The binder covered a surface of the mouse Tensin-2 SH2 domain made up of two arginines, an adjoining loop bearing serines and a phenylalanine, a stretch of sheet and an outlying tryptophan.

Target sequence: WYKPHLSRDQAIALLKDKDPGAFLIRDSHSFQGAYGLALKVATPPPSAQPWKGDPSEQLVRHFLIETGPKGVKIKGCPTEPYFGSLSALVSQHSISPISLPCCLRIPS

Starting minibinder, 84 residues: SLSLADKLNNHLPYDVLDNIAEKLPGFHQFMNEVAKAKSENAIRKVFNRYRKQFAKILGEKNVKRFFKILVKAAREFRRALRSQ

Predicted starting complex, target first:
């Protein structure tokens, strides 16, 4: 699931036709040293404002994973703990979707 | 730490900012020039060099809205620099 060089559009193309919970992680280009989590969802976010984009792209949501001295966390959720690694973050969110709209589906 | 991107993210969803970062040729140069700009007119000069590209990425109806947010974020960024 970790694809550091994958573009945003490539992530959308890979996930748009998959089941909800399908995901991948890539490097963020807007925040140096951070990651982007791309996640297929069943419904677009209710507060989504159309800043122009393909409607099918709205079913692939993008979340910022912040990095720091305490580890990694998904930005924007006060109850989101820090994780020691991307693998730990992914494992926990496959069991409980704390900061995410659905559980992550870990590929076999 | 403090960056212009952080200040933009206070007013834009990450998804919107990420799309701009991916699709705007010279995104980091653009951000650096806006971060150094000392007035709204200086920001407007930088923005106008990329205006057609922003129109393509955001749509014409969103270009003016984005510019207002950019100016607001740039002012917050400069204020935060003075507080260090």
């Amino acid at each position: 699931w970790y694809k550091p060089h994958l573009s945003r559009d490539q992530a959308i193309a890979l996930l748009k036709d998959k089941d909800p919970g399908a995901f991948l992680i890539r490097d963020s280009h807007s925040f140096q040293g951070a990651y982007g989590l791309a996640l297929k969802v069943a419904t677009p976010p209710p507060s989504a404002q159309p800043w122009k984009g393909d409607p099918s792209e709205q079913l692939v949501r993008h979340f910022l994973i912040e990095t720091g001295p305490k580890g990694v966390k998904i930005k924007g959720c006060p109850t989101e703990p820090y994780f020691g690694s991307l693998s730990a973050l992914v494992s926990q969110h496959s069991i409980s979707p704390i900061s995410l709209p659905c559980c992550l589906r870990i590929p076999s | 730490s403090l960056s212009l991107a952080d200040k933009l993210n206070n007013h834009l969803p990450y998804d919107v900012l990420d799309n701009i970062a991916e699709k705007l040729p010279g995104f980091h140069q653009f951000m650096n020039e806006v971060a150094k700009a000392k007035s709204e007119n200086a920001i407007r000069k930088v923005f106008n060099r990329y205006r057609k590209q922003f129109a393509k990425i955001l749509g014409e109806k969103n270009v003016k809205r984005f510019f207002k947010i950019l100016v607001k974020a740039a002012r917050e960024f400069r204020r935060a620099l003075r507080s260090q």

All structures were modeled, so every effect on binding is a prediction, not a measurement. Each trial altered the working design, the best one so far. Replaced residues belong to the binder, and the partners they touched belong to the target.

## Trial 1: Positions 21 and 66

The replacements were alanine 21 to lysine, beside target His29 and Ser30, and phenylalanine 66 to isoleucine, on Trp51. The predicted outcome was a loss of affinity. Ile66 still touched Trp51, but binder positions 21 and 22 both lost His29, so lysine may have disturbed the fit.

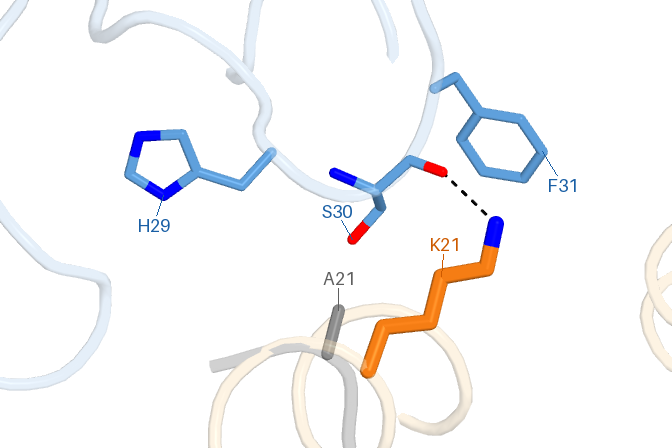
Alanine 21 (gray) to lysine (orange), with target His29, Ser30 and Phe31 (blue). Dashes in these pictures mark polar contacts in a single prediction; only those that persist from model to model count as bonds in the text.

## Trial 2: Position 77

Phenylalanine 77, which had no steady target contact, was changed to tyrosine. In the model this seemed binding-neutral. Tyrosine also stayed off the target, which probably explains the result.

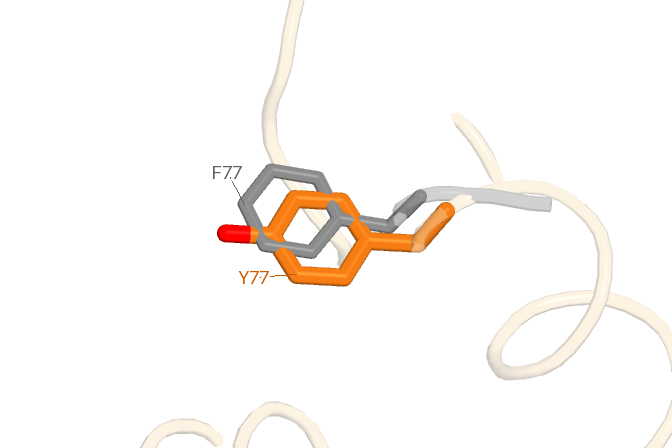
Phenylalanine 77 to tyrosine, with no target residue nearby.

## Trial 3: Position 17

Leucine 17, lying against Ser30 and Phe31, was changed to isoleucine. The variant was expected to bind more tightly and became the working design. Ile17 kept only Phe31, while binder Phe27 reached Ser30. Branching nearer the backbone may have suited this loop.

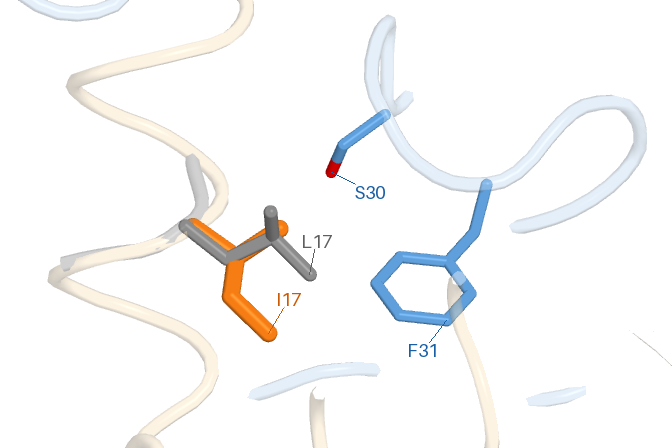
Leucine 17 to isoleucine, with target Ser30 and Phe31.

## Trial 4: Positions 9, 19 and 62

Asparagine 9, touching Phe31 and hydrogen-bonded to Lys75, was changed to glycine, asparagine 19 (on Arg8) to serine, and asparagine 62 (on Trp51) to histidine. Predicted affinity fell. Ser19 and His62 kept their partners and His62 added Pro50, but Gly9 lost both contacts, making it the likeliest cause.

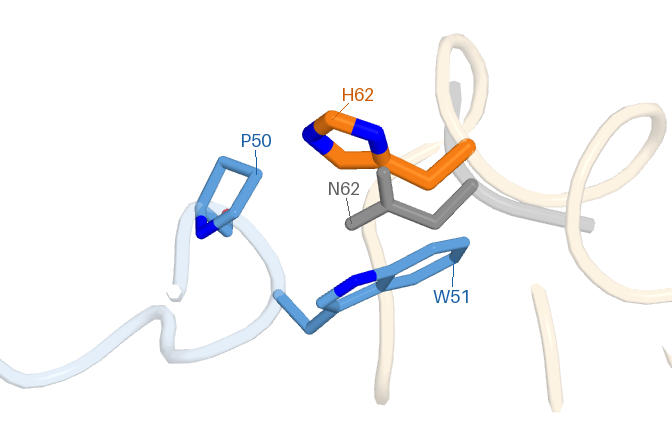
Asparagine 62 to histidine, with target Pro50 and Trp51.

## Trial 5: Position 15

Aspartate 15, which touched His62 and formed salt bridges with Arg8 and Lys52, was changed to glutamate. Modeled binding seemed about the same, so aspartate stayed. The longer acid paired with Arg61 and bonded to the His62 backbone, apparently an even exchange.

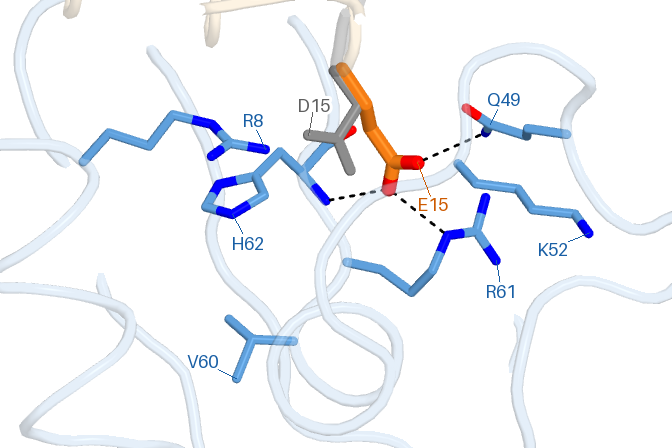
Aspartate 15 to glutamate, with target Arg8, Lys52, Arg61 and His62.

## Trial 6: Positions 14, 15 and 58

Tyrosine 14, bonded to Ser28 and nestled against Phe31 and the sheet, was changed to leucine, aspartate 15 (paired with Arg8 and Lys52) to serine, and leucine 58 (on Trp51) to isoleucine. The variant was expected to bind about as well and was not kept. Leu14 preserved most of the packing and Ser15 hydrogen-bonded to Arg8, which perhaps sufficed, although Ile58 only grazed Trp51.

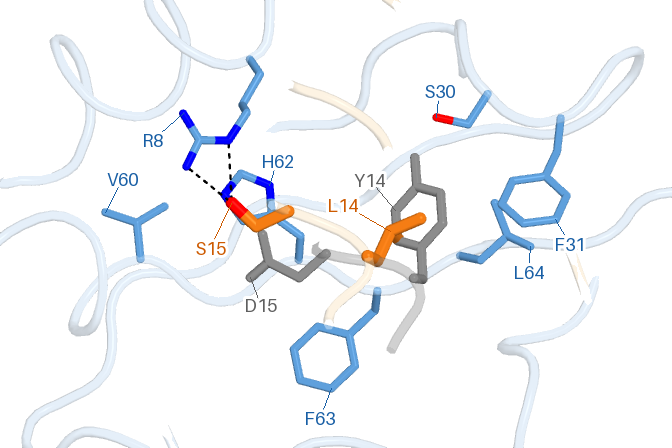
Tyrosine 14 to leucine and aspartate 15 to serine, with target Arg8, Phe31 and His62.

## Trial 7: Positions 15, 21 and 22

Aspartate 15 (paired with Arg8 and Lys52) was changed to serine, alanine 21 (on Ser30) to leucine, and glutamate 22 (holding Arg8, Arg26 and His29) to proline. The prediction was a large loss of affinity, with no reliable placement of the binder. Proline removed a charge and may have distorted helix 2, though its effect was not isolated.

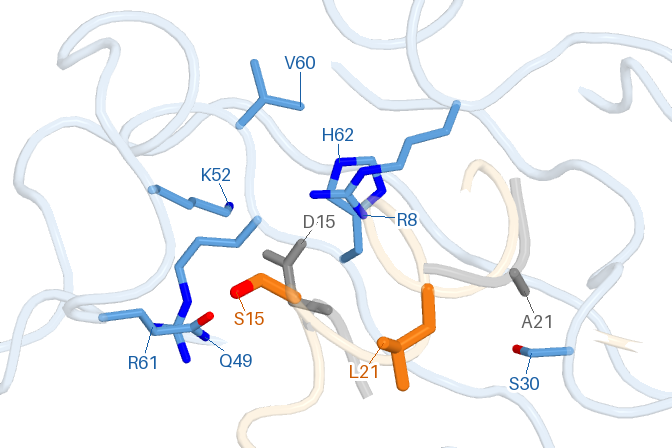
Aspartate 15 to serine and alanine 21 to leucine, overlaid on the earlier pose, with target Arg8, Ser30 and His62.

## Trial 8: Positions 17 and 61

The replacements were isoleucine 17 to lysine, on Phe31, and lysine 61 to arginine, which lacked a steady partner. They seemed to hurt modeled binding badly. Lys17 still touched Phe31, but binder Ala5, Asn9 and Phe27 each lost a contact. Since Arg61 stayed off the target, a charge beside the aromatic ring was the likelier cause.

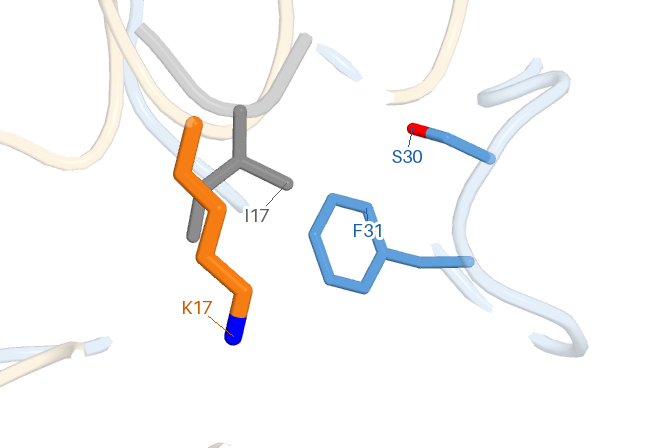
Isoleucine 17 to lysine, with target Ser30 and Phe31.

## Trial 9: Position 9

Asparagine 9, the partner of Phe31 and Lys75, was changed to tryptophan. The variant was expected to bind less tightly. The ring touched Phe31, Leu64 and Lys75, but the hydrogen bond to Lys75 vanished, as did that from binder Tyr14 to Ser28. Added packing apparently did not repay the polar losses.

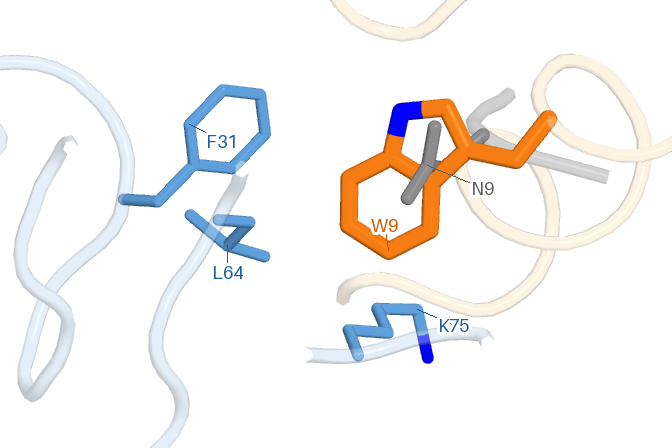
Asparagine 9 to tryptophan, with target Phe31, Leu64 and Lys75.

## Trial 10: Positions 5, 23 and 65

Alanine 5 (on Phe31) was changed to leucine, lysine 23 (grazing Asp9) to tyrosine, and arginine 65 (on Trp51) to leucine. The predicted outcome was lower affinity. Leu5 reached Lys75 and Tyr23 bonded to target Asp9, but the binder shifted and its Asn9 lost both partners, possibly crowded out by Leu5.

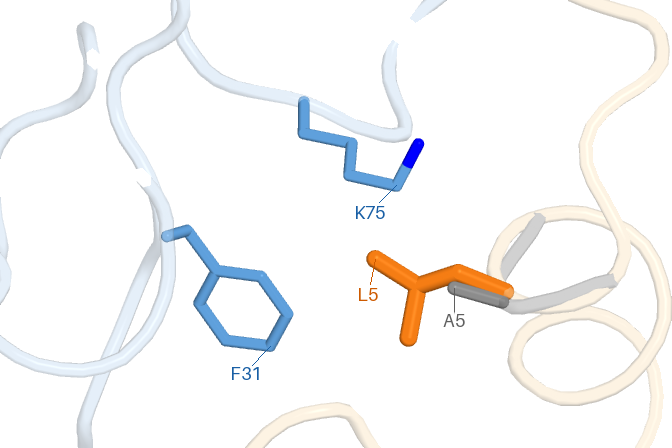
Alanine 5 to leucine, with the old binder overlaid on the new pose beside target Phe31 and Lys75.

## Trial 11: Positions 14 and 62

The replacements were tyrosine 14 to leucine, between Phe31 and the sheet, and asparagine 62 to tryptophan, on Trp51. Modeled binding seemed to suffer greatly, and no dependable complex emerged. Leu14 had been tolerated in trial 6, so suspicion fell on the bulk of Trp62.

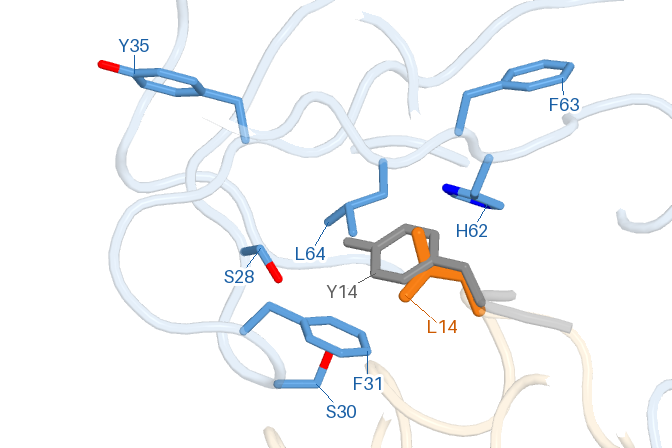
Tyrosine 14 to leucine, with target Ser28, Phe31 and His62 through Leu64.

## Trial 12: Positions 22 and 58

Glutamate 22, salt-bridged to Arg26, was changed to lysine, and leucine 58 (on Trp51) to glutamate. The variant was expected to bind far less tightly and could not be placed with confidence. Repulsion between Lys22 and the target arginines, a charge against Trp51, or both could account for this.

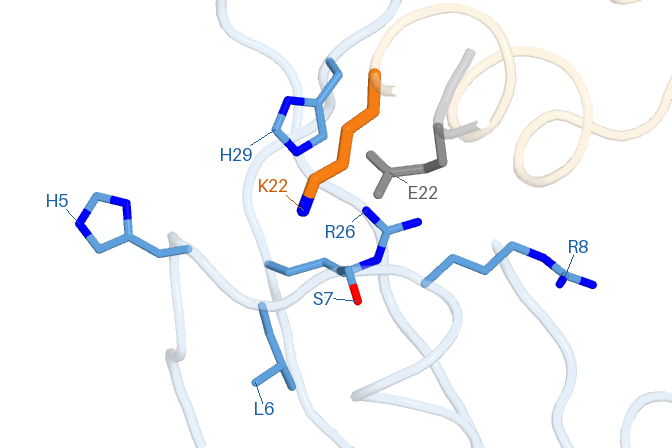
Glutamate 22 to lysine, with target Arg8, Arg26 and His29.

## Trial 13: Positions 21, 23 and 28

Alanine 21 (on Ser30) was changed to leucine, lysine 23 (near Asp9) to glutamate, and histidine 28 (bonded to the His29 backbone) to arginine. Predicted affinity fell steeply, leaving the binder's position uncertain. Every variant enlarging residue 21 had fared poorly, suggesting limited room, but each carried other replacements.

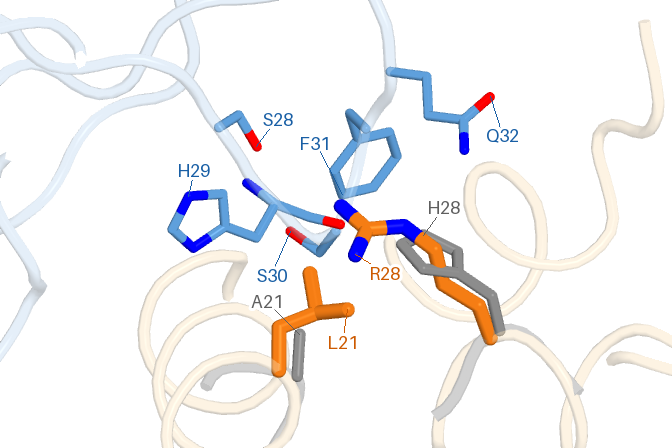
Alanine 21 to leucine and histidine 28 to arginine, overlaid on the earlier pose, with target Ser28 through Gln32.

## Trial 14: Positions 5 and 19

The replacements were alanine 5 to valine, on Phe31, and asparagine 19 to histidine, on Arg8. The pair seemed to help modeled binding and was carried forward. Val5 kept Phe31, and His19 only brushed Arg8 and Glu57. The gain may have been indirect, as binder Asp15 and Asp18 formed new hydrogen bonds to the His62 backbone and Ser30, respectively.

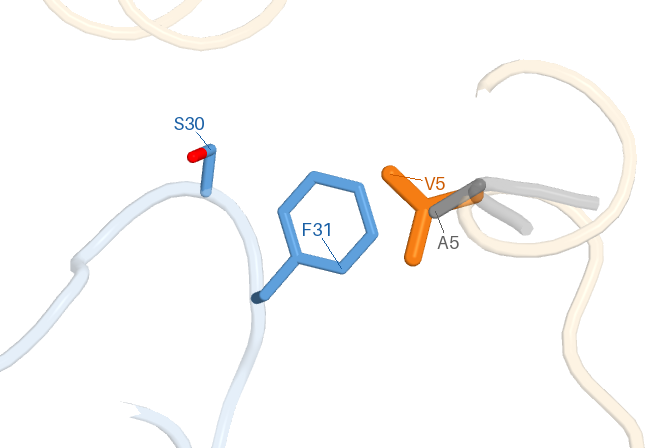
Alanine 5 to valine, with target Ser30 and Phe31.

## Trial 15: Position 5

Valine 5, on Phe31, was returned to alanine. The variant was expected to bind about as well, so valine stayed. Either residue reached Phe31, implying that His19 had supplied much of the preceding gain.

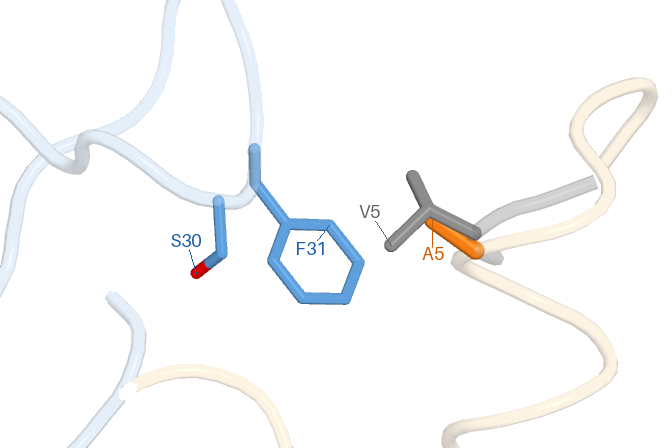
Valine 5 to alanine, with target Ser30 and Phe31.

## Trial 16: Positions 5, 9 and 14

Around target Phe31, valine 5 was changed to alanine, asparagine 9 (bonded to Lys75) to glutamine, and tyrosine 14 (bonded to Ser28) to phenylalanine. The predicted outcome was a large loss of affinity. Ala5 and Gln9 kept their partners, while Phe14 lost Ser28 and Gly36. Leu14 had lost both without a net penalty in trial 6, so the contacts did not fully explain the drop.

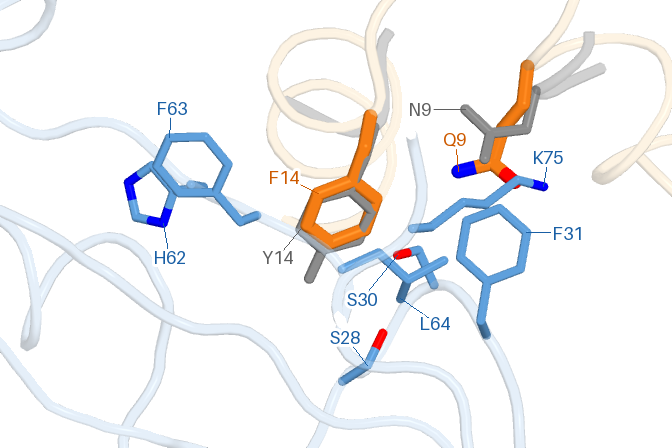
Tyrosine 14 to phenylalanine and asparagine 9 to glutamine, with target Ser28, Phe31 and Lys75.

## Trial 17: Positions 18, 19 and 53

Aspartate 18, which bridged Arg8 and Arg26 and bonded to Ser30, was changed to glutamate, histidine 19 (brushing Arg8) to asparagine, and glutamine 53 (no steady partner) to arginine. Together they seemed to help modeled binding, and all entered the working design.

Glu18 gave up Arg8, kept Arg26 and hydrogen-bonded to Ser28, His29 and Ser30, including the backbone of the last two. Asn19 bonded to Arg8, and Arg53 found no partner. The longer acid's reach into the loop was the probable benefit, though it was not tested alone.

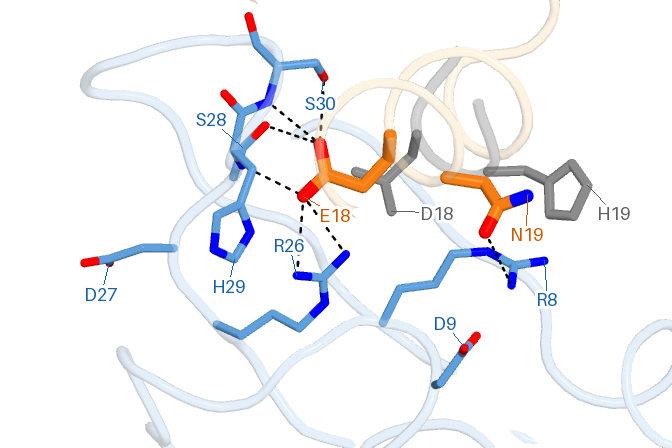
Aspartate 18 to glutamate and histidine 19 to asparagine, with target Arg8, Arg26 and Ser28 through Ser30.

## Trial 18: Position 15

Aspartate 15, paired with Arg8 and touching His62, was changed to threonine. The variant was expected to bind far less tightly. Hydrogen bonds replaced the salt bridge, and binder Asn19 lost its bond to Arg8. Serine had been tolerated in trial 6, so threonine's branching or the altered neighbors may have mattered alongside charge.

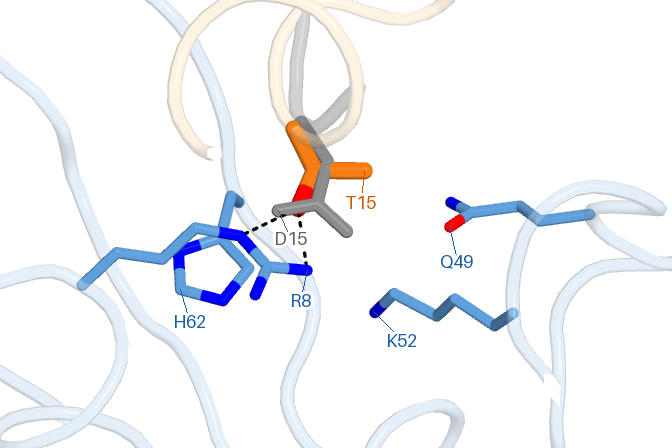
Aspartate 15 to threonine, with target Arg8, Lys52 and His62.

## Trial 19: Position 17

Isoleucine 17, by now only skimming Ser30, was changed to glutamate. Predicted affinity dropped sharply, and no trustworthy arrangement was found. As with lysine, the cost may have come from shielding a charge from water beside the target loop.

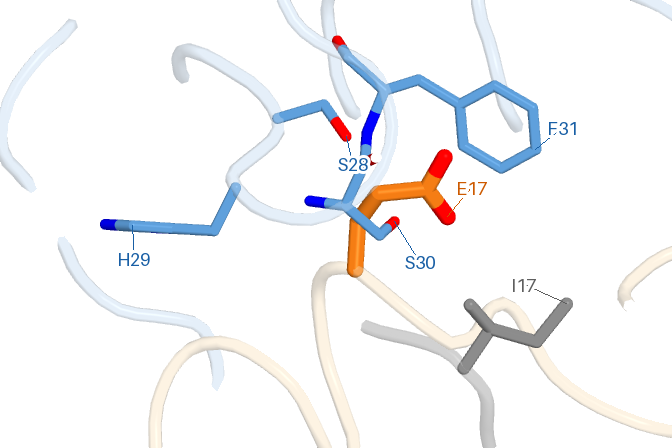
Isoleucine 17 to glutamate, overlaid on the earlier pose, with target Ser28 through Phe31.

## The final design

The design from trial 17 was the best overall, with a confidently modeled interface and far better predicted binding than the start. It carried alanine 5 to valine, leucine 17 to isoleucine, aspartate 18 to glutamate and glutamine 53 to arginine.

Final sequence: SLSLVDKLNNHLPYDVIENIAEKLPGFHQFMNEVAKAKSENAIRKVFNRYRKRFAKILGEKNVKRFFKILVKAAREFRRALRSQ

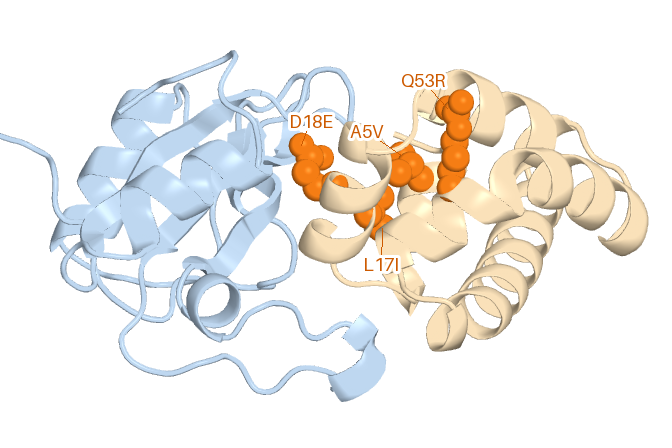
The final complex, with the target pale blue, the binder pale orange and side chains differing from the start as orange spheres.

The predictions favored an acidic face on binder helix 2, with Asp15 meeting target Arg8, and Glu18 and Glu22 meeting Arg26 and the adjoining loop. Around that loop they favored binder Tyr14, Asn9, isoleucine at 17, alanine at 21 and a small nonpolar residue at 5. Binder Leu12, Val16, Leu58, Phe66 and Ile69 formed a second, hydrophobic patch around target Trp51.

They disfavored charge at binder position 17, threonine at 15 and tryptophan at 9. Less certainly, because the replacements came in groups, they also disfavored bulk at 21 or 62, phenylalanine at 14, charge at 58 and removal of the acid at 22.